A leucine on a helix of the target, a DUF3060 domain-containing protein from Mycobacteriaceae, lay at the center of the site, where the framework and loops of a 119-residue nanobody converged. Nothing here was measured: structures and outcomes alike were computed.

Target sequence: MKWSALAGVLLGLGAGSLGAAASVHAVPGDIHIYGVHETHVLDCNGGTLFINGVNLTIHAMGTCYAVTTQGSQNTVIADTILNDVTVYGYDTTVYYHNGDPLLFDRGRELGMTNRLQRVPA

Starting nanobody: QVQLVESGGGLVQAGGSLRLSCGASGTTLVLFGMGWYRQASGKQRELVASIVDGGKTNYADSVKGRFTISRDNAKNTVYLQMNSLKPEDTAVYYCKAVQLRDFHDDDYWGQGTQVTVSS

Residues were numbered sequentially along each chain, without an antibody numbering scheme. That leucine, target Leu110, was met by binder Leu47, Ser50, Val98 and Leu100. The binder's CDR2 lay against target Tyr90 and Met112, while Phe103 in CDR3 reached the target's strands at Phe50, Thr68 and Gln70. Salt bridges joined binder Lys56, Lys96 and Asp107 to target Asp91, Glu109 and Arg106, respectively. All edits were in the binder, and each mutant was compared with the parent sequence, the best design up to that point.

For this binder, S50T/V52I/L100Y was predicted to hinder binding. In CDR2, Ser50 had packed against target Leu110 and hydrogen-bonded to its backbone, and Val52 had rested on target Tyr90 and Met112. Leu100 had covered target Tyr88 and Leu110. All three replacements were larger, so crowding was plausible, but the mutant could not be placed reliably and no single edit could be blamed.

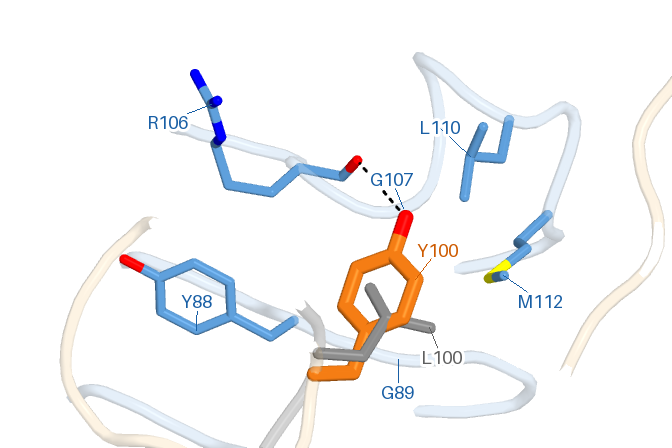
L100Y near target Tyr88, Arg106 and Leu110, with the old side chain gray, the new one orange and target residues blue. Dashes in these pictures mark polar contacts in a single prediction; the discussion ignores those that don't recur across predictions.

Introduced into this binder, S50K/D53E/G54P was a predicted setback. Binder Asp53 had bonded through its backbone to target Tyr90, which Gly54 only grazed. Proline restricts a loop's backbone, and lysine would have brought a long, charged chain up to target Leu110. Either might have disturbed CDR2, though no dependable pose emerged to show it.

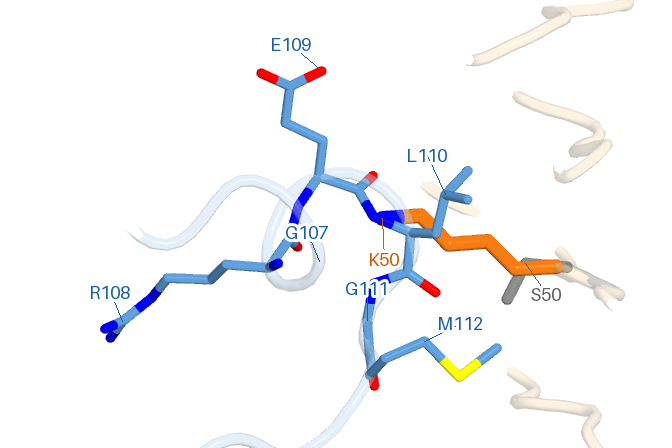
S50K laid onto the earlier design's pose, near target Glu109, Leu110 and Met112.

G35S was likely a setback in the model. Binder Gly35, in CDR1, had only brushed target Leu110, and the serine mutant had no trustworthy pose. Since this edit stood alone, the absence of a side chain may have mattered, either by leaving room for the leucine or by suiting the nanobody's own fold.

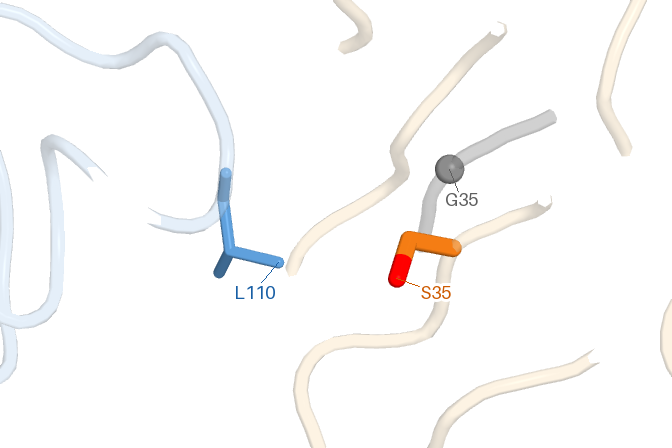
G35S beside target Leu110.

Next came L100N/F103W/D107A, which left predicted binding about the same. Binder Asn100 kept target Tyr88, gave up Leu110, and gained packing on Thr68 and a backbone hydrogen bond to Gln70. Trp103 held only target Phe50, and Ala107 lost the salt bridge to target Arg106, against which binder Val98 now packed. The Lys56 salt bridge and binder Arg101's backbone bond to target Gln70 also disappeared. Gains and losses apparently offset each other, and the parent sequence was retained.

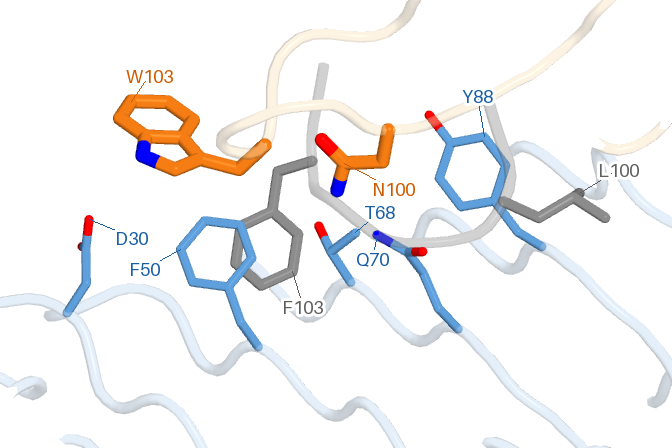
F103W and L100N near target Phe50, Thr68, Gln70 and Tyr88, with the old binder laid onto the new pose.

For this binder, D105E was computed to be binding-neutral. Asp105 in CDR3 had made only glancing contact with target Arg106. Glutamate offered the same charge with a longer reach, but the mutant's pose was too uncertain to show whether it used that reach. The edit was not kept.

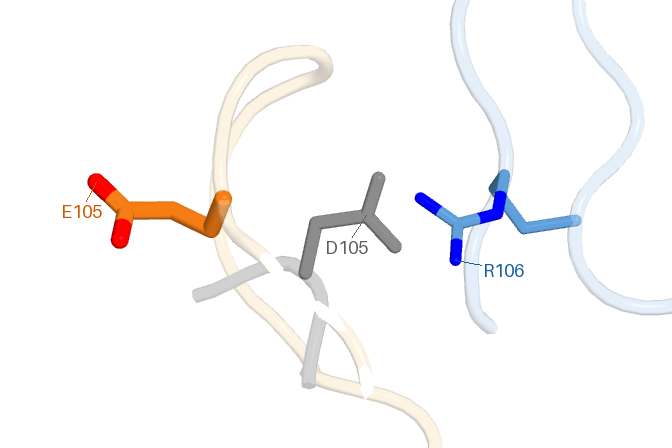
D105E beside target Arg106.

Introduced alone, F103W was a neutral change for predicted binding. Where phenylalanine had packed on target Phe50, Thr68 and Gln70, tryptophan merely skimmed Gln70 and Tyr88, and binder Arg101 again lost its backbone bond. The contacts did not explain why these losses cost so little. The parent sequence stayed as it was.

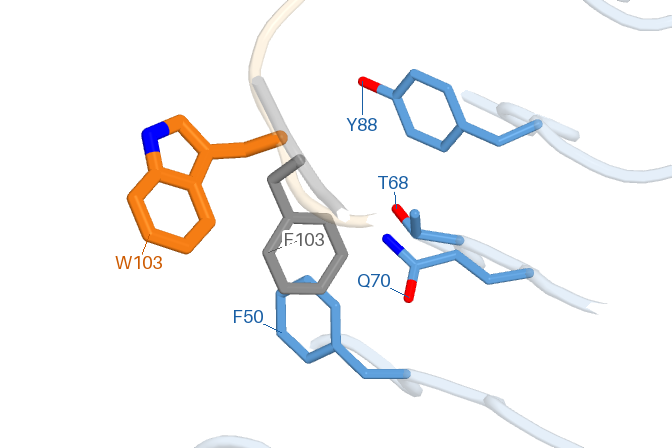
F103W among target Phe50, Thr68, Gln70 and Tyr88.

G33W/S50F/D105R was likely a setback, by prediction. Binder Gly33 and Ser50 had both bordered target Leu110, so two large rings arrived where there had been little or no side chain, and Ser50's hydroxyl was lost. Arginine at 105 also put a positive charge near target Arg106. Crowding or repulsion could have contributed, but no reliable pose was available to separate them.

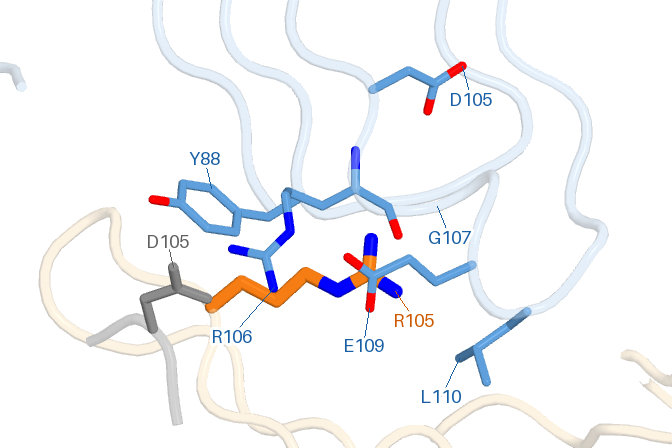
D105R laid onto the earlier design's pose, near target Tyr88, Arg106 and Glu109.

The next edit, V52T, was predicted to help binding. Threonine has valine's branched shape, with a hydroxyl in place of one methyl, and it packed on the same target residues, Tyr90 and Met112. No new hydrogen bond appeared, so the contacts left the gain unexplained. This mutant became the parent sequence.

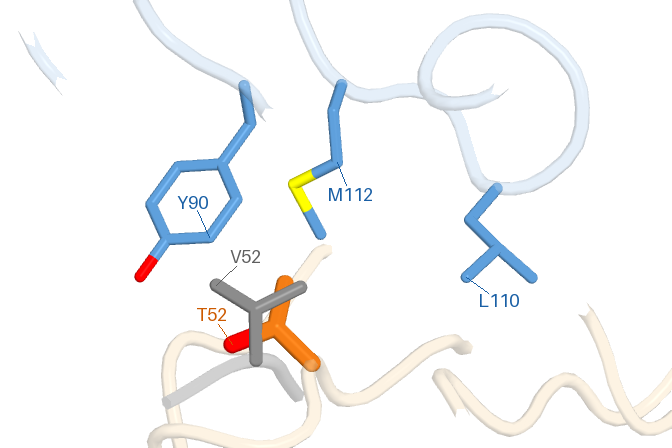
V52T near target Tyr90, Leu110 and Met112.

For this binder, T52V/H104K/D105Y helped predicted binding greatly. The restored Val52 packed on target Leu110 as well as Tyr90 and Met112, while position 104 had no steady contact before or after. Binder Asp105 had only grazed target Tyr88, but Tyr105 packed on Tyr88, Arg106 and Glu109 and hydrogen-bonded to Glu109. A tyrosine ring can lie along the stems of charged side chains while its hydroxyl meets their polar ends, which made it a plausible contributor, though it was not tested alone.

Elsewhere, binder Phe32 gained packing on target Tyr90 and Leu110, and Asp53 formed a backbone bond to Tyr90. Binder Leu100 left target Leu110, and Asp107 lost its salt bridge. All three edits were carried forward.

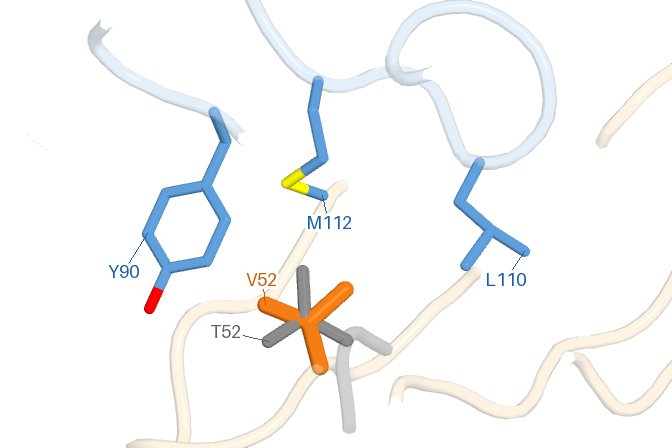
T52V near target Tyr90, Leu110 and Met112.

Introduced into the new parent sequence, D53E/N58K/Y105I was a large predicted setback. Binder Asp53 had bonded to target Tyr90, and Asn58 had packed on target Gly111. Isoleucine at 105 offered neither the ring nor the hydroxyl that had engaged target Tyr88, Arg106 and Glu109. That loss was a reasonable suspect, but the mutant lacked a credible pose and the CDR2 edits could have shared the blame.

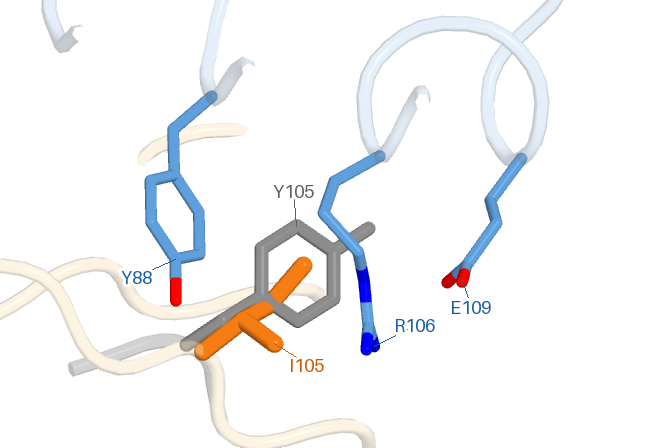
Y105I near target Tyr88, Arg106 and Glu109.

V52S/F103G/Y105H was likely a major setback in the computation. Binder Phe103 by then lay across target Phe50, Ile51, Asn52, Thr68, Thr69, Gln70 and Tyr88, and glycine removed that ring entirely. Serine at 52 and histidine at 105 also offered less nonpolar surface than their predecessors. No firm pose was found, so a combined loss of packing remained an inference.

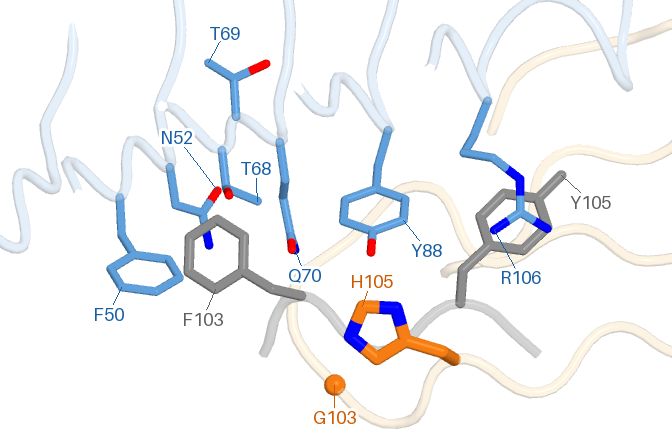
F103G and Y105H laid onto the earlier design's pose, near target Phe50, Gln70, Tyr88 and Arg106.

Then came S50E/N58H/F103D, which hurt predicted binding badly. It placed one carboxylate beside target Leu110 and another where binder Phe103 had covered the target's strands, while histidine replaced the asparagine on target Gly111. Burying charges without partners is costly and may have been the trouble, although this mutant also could not be positioned with confidence.

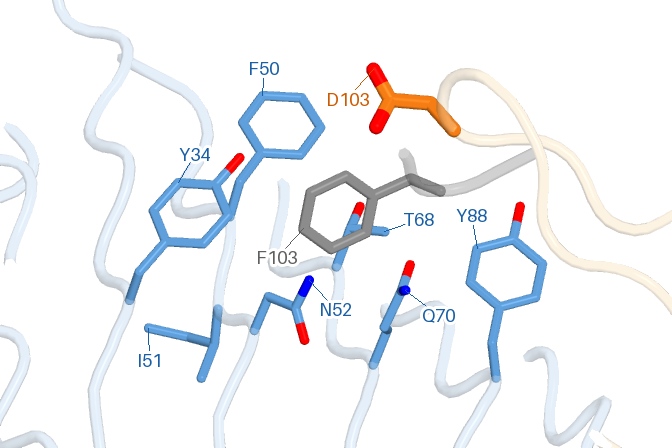
F103D laid onto the earlier design's pose, near target Phe50, Asn52, Thr68 and Gln70.

For this binder, G54S/K96Y/Q99E was predicted to help binding. Ser54 added a hydrogen bond to target Tyr90, where glycine had made no steady contact. Tyr96 exchanged lysine's salt bridge to target Glu109 for packing on Glu109 and Leu110, while position 99 stayed without a steady partner. Binder Asp53 lost its backbone bond to Tyr90, and Tyr105 let go of Glu109. The new hydrogen bond and added cover over the leucine may have outweighed those losses, but no edit was isolated. This mutant became the parent sequence.

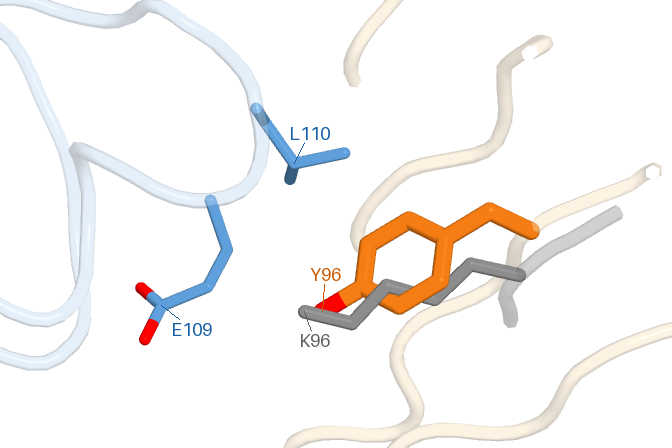
K96Y beside target Glu109 and Leu110.

Introduced into this binder, F103H was a setback for predicted binding. Histidine kept most of phenylalanine's partners and the backbone bond to target Gln70. It no longer packed on target Ile51 or Asn52, instead hydrogen-bonding to the Ile51 backbone. The smaller, more polar ring apparently covered this patch less well, and the added bond did not compensate.

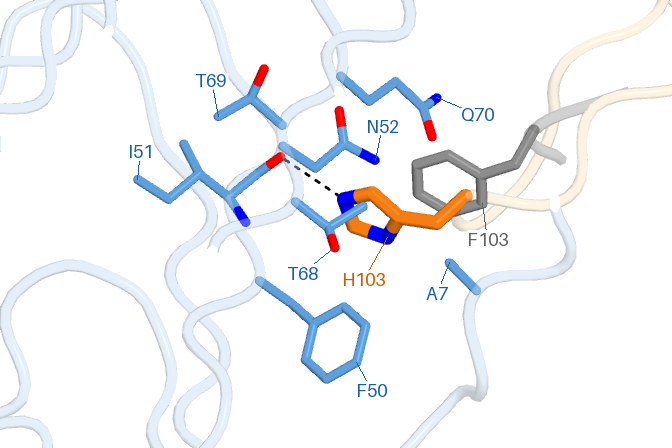
F103H near target Phe50, Ile51, Asn52, Thr68 and Gln70.

S50F on its own was likely a large setback, according to the model. It removed the hydroxyl that bonded to the backbone of target Leu110 and put a bulky ring in its place, and no convincing pose resulted. Together with the earlier mutants carrying threonine, lysine, glutamate or phenylalanine here, this suggested a space with little room beyond serine.

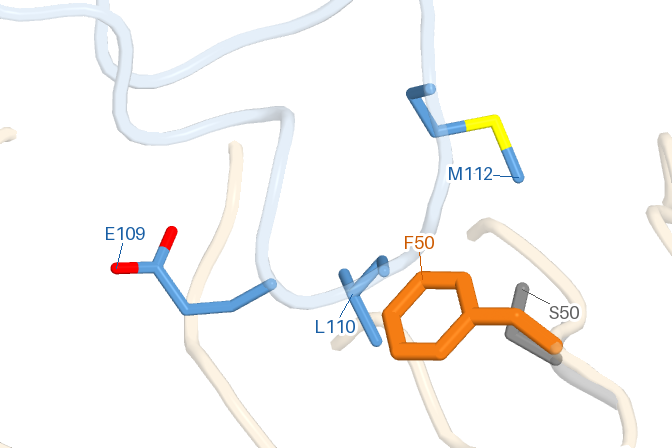
S50F laid onto the earlier design's pose, near target Glu109, Leu110 and Met112.

The edit V52Y was predicted to hurt binding. Tyrosine kept target Tyr90 but packed on Leu110 in place of Met112. Binder Asp53 lost the hydrogen bond it made to Tyr90 in the parent sequence, and Asn58 came away from target Gly111. The larger ring seemed to have unsettled its CDR2 neighbors, and valine was kept.

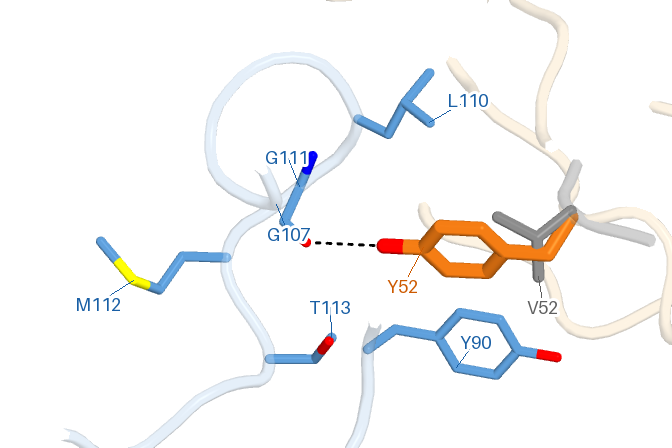
V52Y near target Tyr90, Leu110, Gly111 and Met112.

The best design overall differed from the start by G54S/K96Y/Q99E/H104K/D105Y. It was predicted to bind far better, with moderate confidence in the modelled interface.

Final nanobody: QVQLVESGGGLVQAGGSLRLSCGASGTTLVLFGMGWYRQASGKQRELVASIVDSGKTNYADSVKGRFTISRDNAKNTVYLQMNSLKPEDTAVYYCYAVELRDFKYDDYWGQGTQVTVSS

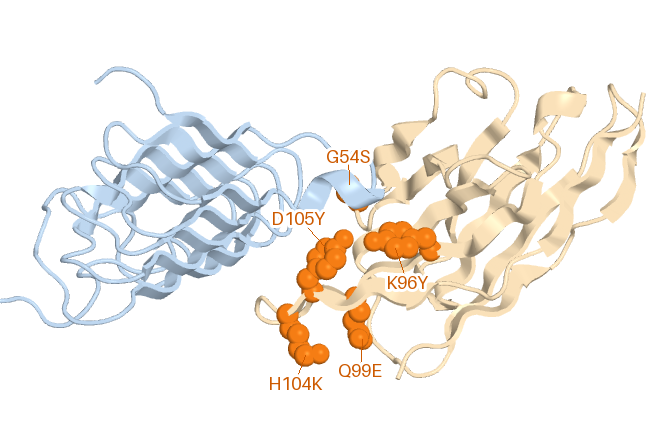
The whole final complex, with the target pale blue, the binder pale orange and side chains that differ from the start as orange spheres.

The predictions favored enclosing target Leu110 with nonpolar and aromatic side chains, here binder Phe32, Leu47, Tyr96 and Val98, while keeping Gly35 and Ser50 small. Binder Ser50 and Tyr37 supplied hydrogen bonds to the target backbone at Leu110 and Glu109. Against target Tyr90 and Met112, they favored a compact, branched residue at binder position 52, valine or threonine, with Asp53 and Ser54 bonding to Tyr90 and Lys56 pairing with target Asp91.

On the target's strands around Phe50 and Gln70, the predictions favored phenylalanine at binder position 103, although tryptophan was tolerated in the starting design. Tyrosine at 105 suited target Tyr88 and Arg106, but like Tyr96 and Ser54 it was supported only as part of a group of edits. The salt bridges from binder positions 96 and 107 appeared dispensable. The changes to avoid were bulk at 50 or 52, even a serine at 35, and histidine at 103. Less certainly, because they came with other edits, the predictions also disfavored charge at 50 and loss of the ring at 103 or 105.